A protein surface that mixes greasy and charged groups poses an awkward problem: a binder has to cover the hydrophobic side chains without leaving their polar neighbours unsatisfied. Our target, a DUF3848 domain-containing protein from Eubacteriales, has such a site.

Target sequence: MKNDFNLPIMALQKEQEVLAVKKCNEYTKKFGMTLSDAEIKELMQCRFDALKSNGRIEFGMGILPKLIYEFCDSPYIYQDNYVETLEQLQDIFYFFKNESMDELSDDELIQAMKKYFDNECQGSIEYLAETKLHELCRAIRFGNNKEQWEAEDND

The starting design, a 74-residue minibinder: SRIVIEVAANGIVEGPVDRRDIPALLTELFLLYLRLAAEQGPAAPRVRIRFRDNPENPRQAIARVRLFYSPPLQ

Co-folded model of the target and the binder:
């Protein structure tokens, strides 16, 4: 049974990511949202679980700070749904990295997720995950011209 | 291993690995990451490893390993 890769040095990498997420609070508090230490640890576990369920292993900084900085100004996110929304976005991110076969960069996927989340999806994680991101992955299979492809899908 | 040499040279590789060798491969890839982090500091890439089944040989997985250079978070 293949299981968790757990070299002792990976604990140092996790601590570096925790510090990066804590630093995000300095920025996001002006939007009315912060993460406690317990919530940060929960998000780190959710990252680990999302990677594992998608058969992915990563060394280096994760994408949680990128998600936070990109999404913190959304009108659909507030303190009460902040942790749950980040957990869902992180899970969706890794799922759709697999669905797009890593053909989108992290930044491209995160930016597309934010655009859809705030606009067509109006804060609906379910519509984002079940409709818009599958449309994006289909567009990638027909080429990298997402703008032409998205015009055909307006209906 | 060939996977480690290729990804270090080209930033991406896809190839078979015996499932029994996955822990050793992961150790080699982590050591590669540590070397890149020591040499490049904040500019060091993230290393992503993905495994899928090898339909031609169930004792193997197909590993896809990729170096991702991202802009700084600030």
């Amino acid at each position: 049974m293949k299981n968790d890769f757990n070299l002792p040095i990976m604990a140092l990498q996790k601590e570096q990511e925790v510090l990066a997420v804590k630093k995000c609070n300095e920025y996001t508090k002006k939007f009315g949202m912060t993460l406690s230490d317990a919530e940060i640890k929960e998000l780190m576990q959710c990252r680990f679980d999302a990677l594992k369920s998608n058969g992915r292993i990563e060394f280096g900084m994760g994408i949680l700070p990128k998600l936070i900085y990109e999404f913190c100004d959304s009108p659909y996110i507030y303190q009460d749904n902040y942790v749950e929304t980040l957990e869902q976005l992180q899970d969706i991110f890794y799922f759709f990295k697999n669905e797009s076969m890593d053909e989108l960069s992290d930044d491209e996927l995160i930016q597309a997720m934010k655009k859809y989340f705030d606009n067509e999806c109006q804060g609906s994680i379910e519509y984002l995950a079940e409709t818009k991101l599958h449309e994006l992955c289909r567009a990638i299979r027909f080429g990298n011209n997402k703008e032409q492809w998205e015009a055909e899908d307006n209906d | 291993s060939r996977i480690v040499i290729e990804v270090a040279a080209n930033g991406i590789v896809e190839g078979p690995v015996d499932r029994r060798d996955i822990p050793a491969l992961l150790t080699e890839l982590f050591l590669l990451y540590l070397r890149l982090a020591a040499e490049q500091g904040p500019a060091a890439p993230r290393v992503r490893i993905r495994f899928r089944d090898n339909p031609e040989n169930p004792r193997q997985a197909i590993a896809r390993v990729r170096l991702f250079y991202s802009p700084p978070l600030q």

The site centres on a short target strand where charged Arg56 and Glu58 alternate with hydrophobic Ile57 and Phe59. The binder pairs its second strand with this one and lays its second helix over the hydrophobic side chains. All structures and binding outcomes here are computed predictions, with no experiment behind them. Each step edits binder residues in the best design so far and is compared with that design.

## Step 1: Positions 22 and 26

Problem: Are valine in place of Ile22 and phenylalanine in place of Leu26 likely to hurt the interaction? Both sit in the second helix, where Ile22 has no lasting target contact and Leu26 rests against the target's Phe5 and Ile57.

Solution: Yes, predicted binding is far worse, and no reliable complex emerges. The ring may crowd position 26, but the two edits cannot be judged separately.

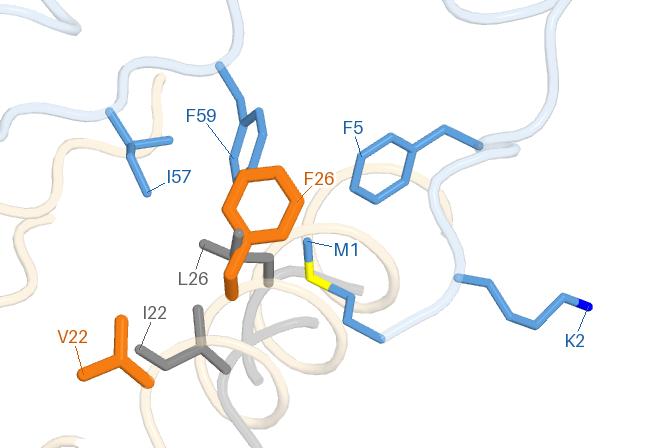
Valine in place of Ile22 and phenylalanine in place of Leu26, with old side chains gray, new ones orange, and target residues including Phe5, Ile57 and Phe59 blue. The close-ups each come from a single predicted structure, whose polar contacts are dashed; the text goes by what most predictions agree on, which may be fewer bonds.

## Step 2: Position 51

Problem: Should we worry about leucine in place of Phe51, a second-strand residue that leans on the target's Ile57?

Solution: No, it should enhance binding, and the edit is carried forward. Leucine touches the target's Met1 instead. A smaller side chain may sit more comfortably at this end of the strand.

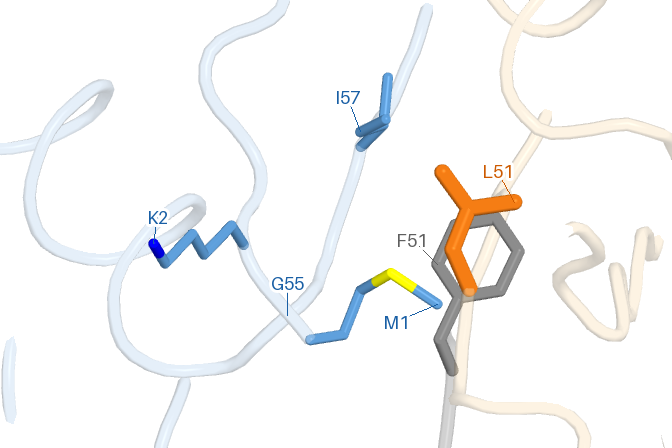
Leucine in place of Phe51, with target Met1, Gly55 and Ile57.

## Step 3: Position 50

Problem: Does glutamate in place of Arg50 compromise binding? This second-strand arginine lies near the target's like-charged Arg56 and forms a salt bridge with its Glu150.

Solution: Yes, predicted binding is badly compromised, with no dependable placement of the binder. Glutamate could attract target Arg56, but losing arginine's reach and salt bridge may matter more.

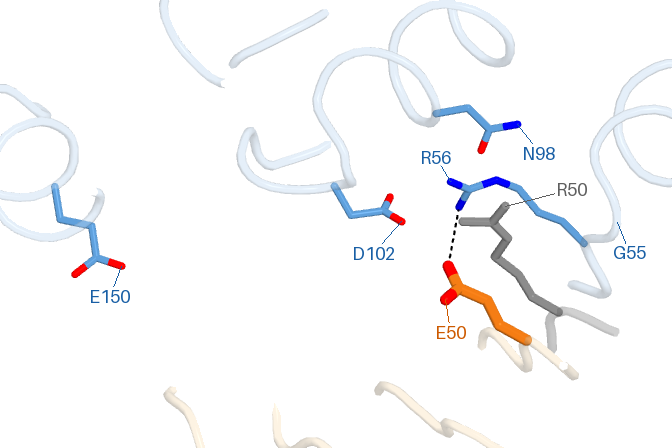
Glutamate in place of Arg50, with target Arg56, Asn98 and Glu150.

## Step 4: Position 53

Problem: Is threonine in place of Asp53 likely to hurt? The aspartate, on the second strand, has no consistent partner on the target.

Solution: Yes, it likely hurts a great deal, leaving the binding arrangement uncertain. The contacts do not explain why.

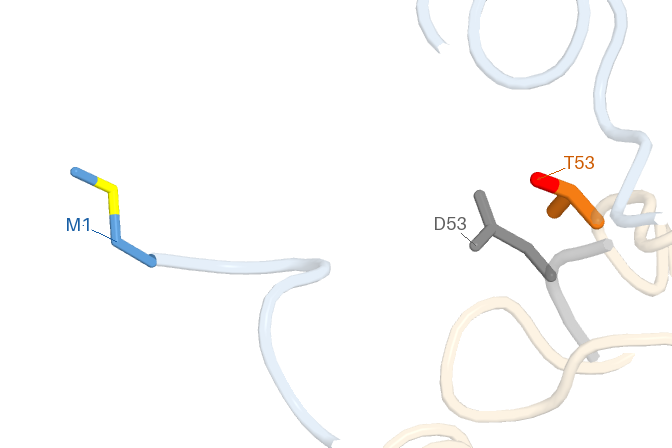
Threonine in place of Asp53, with target Met1.

## Step 5: Position 66

Problem: Might lysine in place of Arg66 wreck binding? In the best design so far, this third-strand arginine makes no sustained contact with the target.

Solution: Yes, binding is predicted to worsen sharply, and no convincing complex forms. Lysine keeps the positive charge, so arginine's shape or hydrogen bonding may matter, though no contact shows how.

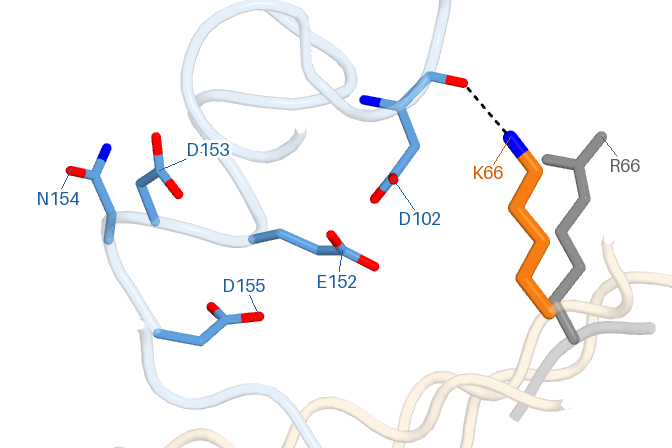
Lysine in place of Arg66, with target Asp102, Glu152 and Asp153.

## Step 6: Position 49

Problem: Does lysine in place of Ile49 weaken binding? This second-strand isoleucine shares a backbone hydrogen bond with the target's Ile57 and nestles against both that residue and Phe59.

Solution: Yes, the predicted loss is large, and the binder has no clear position. Isoleucine's branched, oily side chain suits a strand, so a flexible, charged replacement probably undermines both pairing and packing.

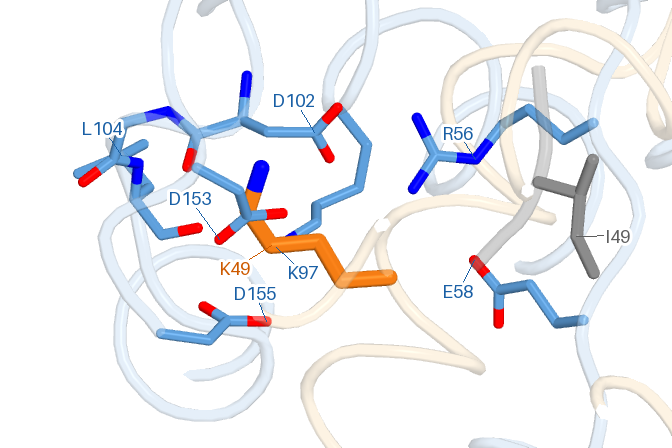
Lysine in place of Ile49, laid onto the earlier design's pose, with target Arg56, Glu58 and Asp102.

## Step 7: Position 66 again

Problem: Would tyrosine in place of Arg66, the third-strand residue without a regular target partner, hurt the interaction?

Solution: Yes, it likely does severe harm, with no trustworthy bound structure. Neither an aromatic ring nor lysine's charge stands in for arginine, for reasons the contacts leave open.

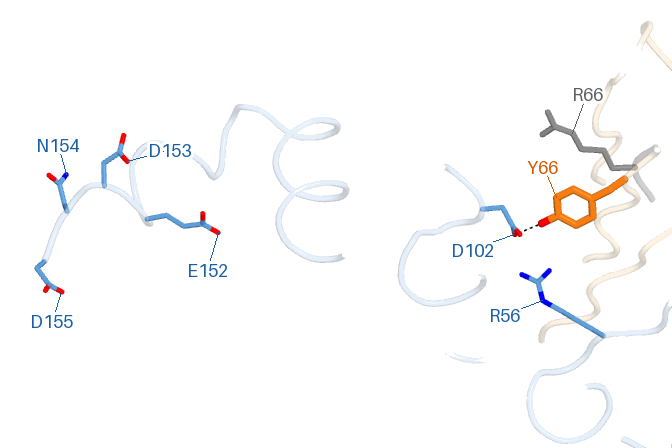
Tyrosine in place of Arg66, with target Arg56, Asp102 and Asp153.

## Step 8: Position 26

Problem: Is tryptophan in place of Leu26 cause for concern? From the second helix, the leucine meets the target's Phe5 and Ile57.

Solution: Yes, binding is predicted to fall steeply, and the binder cannot be placed with confidence. Both variants with a ring here fare badly, which suggests limited room.

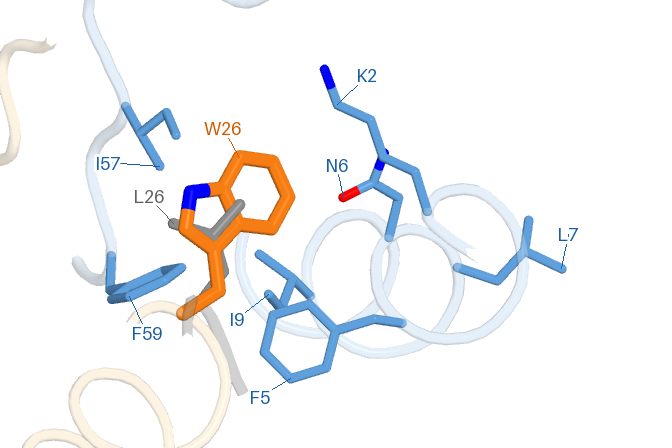
Tryptophan in place of Leu26, with target Phe5, Ile57 and Phe59.

## Step 9: Position 50 again

Problem: Does asparagine in place of Arg50 compromise binding? It puts a neutral group where arginine sits near the target's Arg56 and pairs with its Glu150.

Solution: Yes, computed binding is far worse, with no settled complex. Neutral and negative replacements both lose, so arginine's length or positive charge seems worth the nearby repulsion.

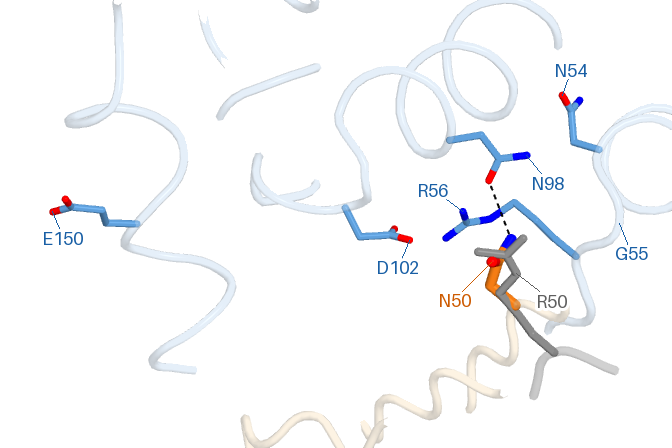
Asparagine in place of Arg50, with target Arg56, Asn98 and Glu150.

## Step 10: Position 33

Problem: Is methionine in place of Tyr33 likely to do harm? This second-helix tyrosine lies against the target's Phe59 and Gly60.

Solution: Yes, the expected harm is large, and the binder's placement becomes unclear. A flexible chain probably cannot cover this patch as a flat ring does.

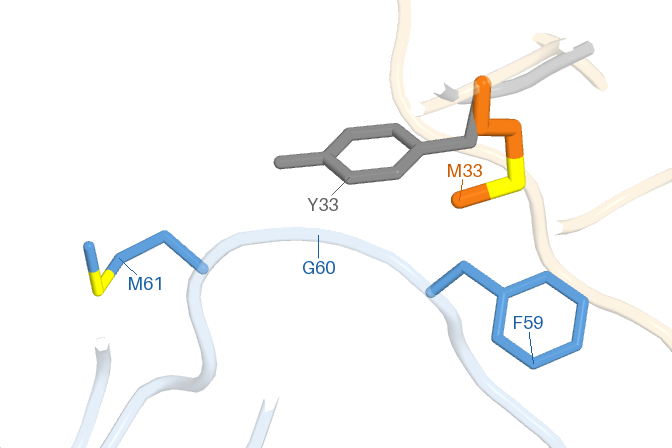
Methionine in place of Tyr33, laid onto the earlier design's pose, with target Phe59, Gly60 and Met61.

## Step 11: Position 47

Problem: Should tyrosine in place of Val47 worry us? On the second strand, valine holds the target's Phe59 through both a backbone hydrogen bond and side-chain contact.

Solution: Yes, binding is predicted to worsen greatly, without a credible docked structure. The much larger ring may keep the two strands from closing together.

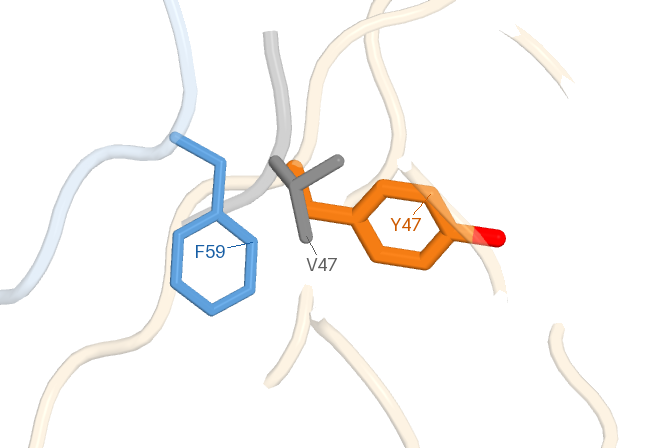
Tyrosine in place of Val47, with target Phe59.

## Step 12: Positions 23 and 30

Problem: Do valine in place of Pro23 and methionine in place of Phe30 compromise binding? In the second helix, Pro23 only grazes the target's Phe5, while Phe30 meets its Ile9, Gln13 and Phe59.

Solution: Yes, predicted binding is weaker. Val23 now rests on target Phe5, and Met30 keeps target Ile9 and Phe59 but loses Gln13. Elsewhere, binder Leu73 gains contact with target Lys66. Methionine's flexibility or the loss of proline's rigidity could be responsible.

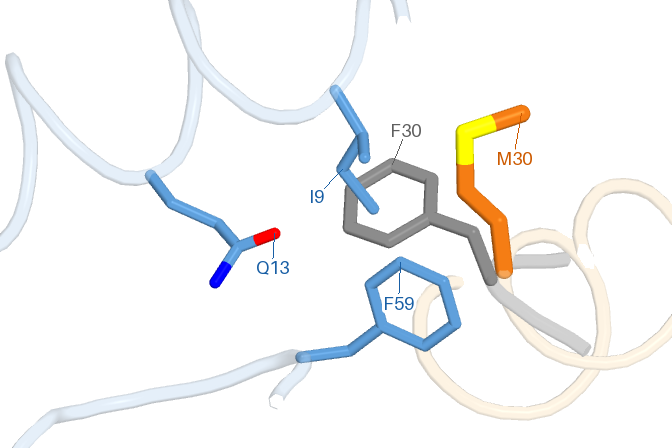
Methionine in place of Phe30, with target Ile9, Gln13 and Phe59.

## Step 13: Position 48

Problem: Is aspartate in place of Arg48 likely to hurt? This second-strand arginine touches the target's Glu58 and like-charged Arg56, and forms a salt bridge with its Asp102.

Solution: No, it should actually help, and the edit is kept. Asp48 forms a salt bridge with target Arg56, although it lies near the target's negative Glu58. Binder Arg50 now pairs with target Asp102. Turning a repulsion into an attraction, while a neighbour takes over the old bridge, plausibly explains the gain.

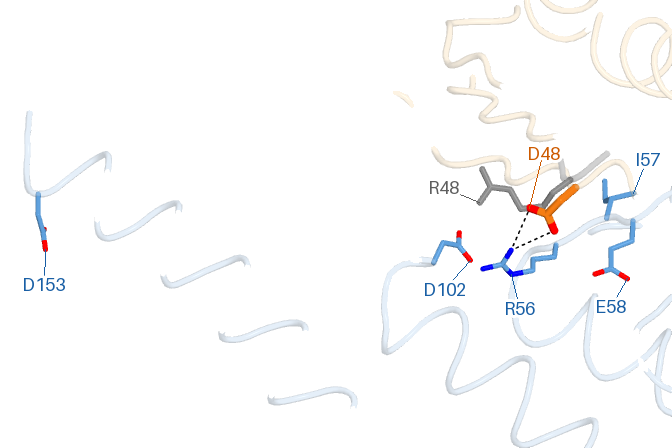
Aspartate in place of Arg48, with target Arg56, Glu58 and Asp102.

## Step 14: Position 30

Problem: Could valine in place of Phe30 wreck binding? In the best design so far, this helix residue covers the target's Ile9, Met10 and Phe59.

Solution: No, it should enhance binding greatly, and valine is carried forward. It keeps target Ile9 and Phe59, while binder Leu34 reaches target Ile9 and binder Arg46 meets target Gly60. The smaller residue may let its neighbours settle closer in this design.

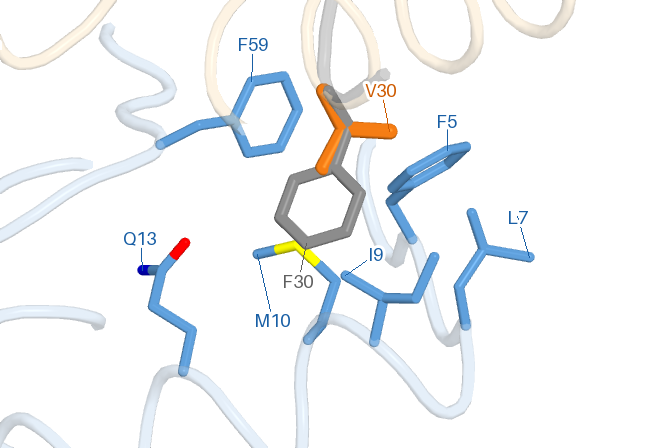
Valine in place of Phe30, with target Ile9, Met10 and Phe59.

## Step 15: Positions 29 and 66

Problem: Do phenylalanine in place of Leu29 and tyrosine in place of Arg66 impair binding? Leu29, in the second helix, presses on the target's Phe59, and Arg66 now just brushes its Asp102.

Solution: Yes, modelled binding is far worse. Phe29 still meets target Phe59, and Tyr66 hydrogen bonds to target Asp102, but binder Leu26 loses target Phe59 and binder Ile49 loses its packing against target Ile57. The larger ring at 29 may disturb the core, though tyrosine at 66 is already damaging alone in step 7.

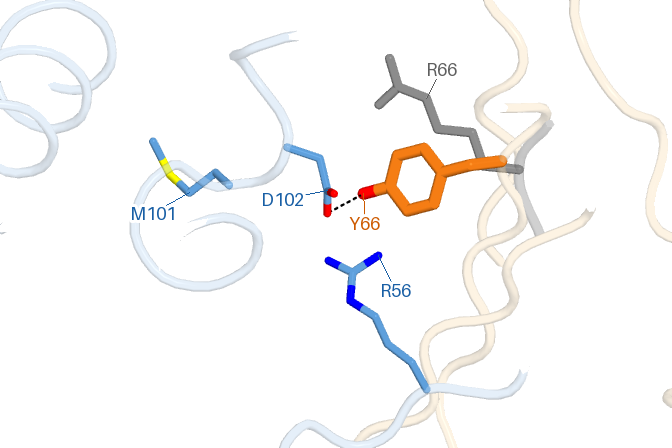
Tyrosine in place of Arg66, with target Arg56, Met101 and Asp102.

## Step 16: Position 5

Problem: Would arginine in place of Ile5 hurt the interaction? This first-helix residue has no persistent contact with the target.

Solution: No, the interaction probably stays about the same, and the edit is not kept. Arginine finds no partner either, presumably because it is too far from the interface.

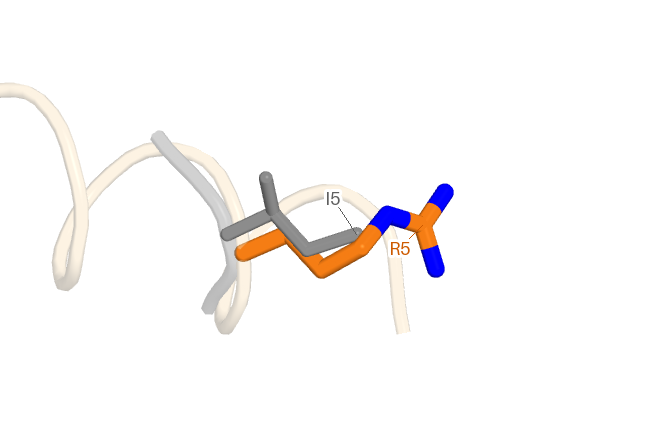
Arginine in place of Ile5, with no target residue close enough to draw.

## Step 17: Positions 30 and 68

Problem: Should we worry about phenylalanine in place of Val30 together with valine in place of Phe68? Val30 touches the target's Ile9 and Phe59, and Phe68, on the third strand, lies against its Lys97 and Asp102.

Solution: No, binding is predicted to improve, and both edits are kept. Phe30 regains target Met10, while Val68 only skims target Asp106. Binder Leu51 and Arg46 gain hydrogen bonds to the backbone of target Gly55 and Met61, respectively, although binder Asp48 loses its bridge to target Arg56. Since valine beats phenylalanine at 30 in step 14, trimming position 68 may be what lets the binder reseat, but that edit is never tested alone.

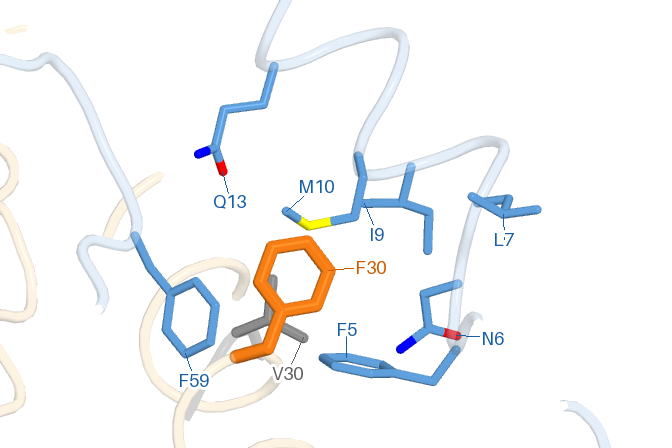
Phenylalanine in place of Val30, with target Ile9, Met10 and Phe59.

## Step 18: Position 46

Problem: Does tyrosine in place of Arg46 compromise binding? This second-strand arginine forms salt bridges with the target's Glu58 and Asp106, touches its Gly60 and hydrogen bonds to its Met61 backbone.

Solution: No, predicted binding is about the same, and arginine stays. Tyrosine lies against target Gly60, Gly62, Ile63 and Lys66 and hydrogen bonds to Asp106, while binder Asp48 gains salt bridges with target Arg56 and Lys97. The new contacts seem to offset those lost.

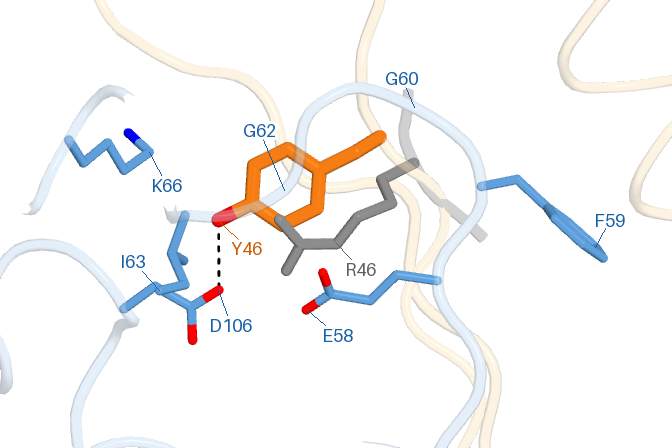
Tyrosine in place of Arg46, with target Glu58, Gly60, Lys66 and Asp106.

## What this target wants

The best design overall comes from step 17 and is predicted to bind far better than the start. It carries aspartate in place of Arg48, leucine in place of Phe51 and valine in place of Phe68.

Final sequence: SRIVIEVAANGIVEGPVDRRDIPALLTELFLLYLRLAAEQGPAAPRVDIRLRDNPENPRQAIARVRLVYSPPLQ

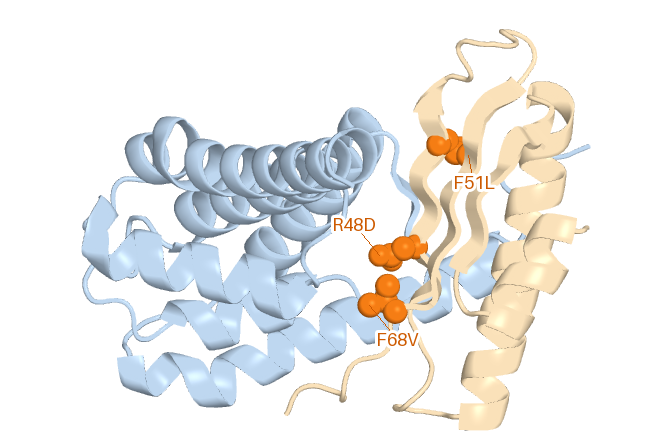
The whole final complex, with the target pale blue, the binder pale orange and side chains that differ from the start as orange spheres.

The predictions favor a binder that pairs with the target's strand and covers its hydrophobic face. Binder Val47, Ile49 and Leu51 make backbone hydrogen bonds with target Phe59, Ile57 and Gly55, and aliphatic side chains do best at all three. From the helix, binder Leu26 covers target Ile57, while Leu29, Phe30 and the ring of Tyr33 gather around target Phe59. Position 30 can take valine or phenylalanine, with the better choice perhaps depending on position 68.

Around that core, the predictions favor aspartate at binder position 48, although its salt bridge comes and goes, and arginine at 50 and 66. Position 46 accepts arginine or tyrosine, both of which reach target Asp106. They disfavor large rings at 26 and 47, lysine at 49, methionine at 33 and threonine at 53. As positions 53 and 66 show, a residue with little visible contact is not necessarily free to change.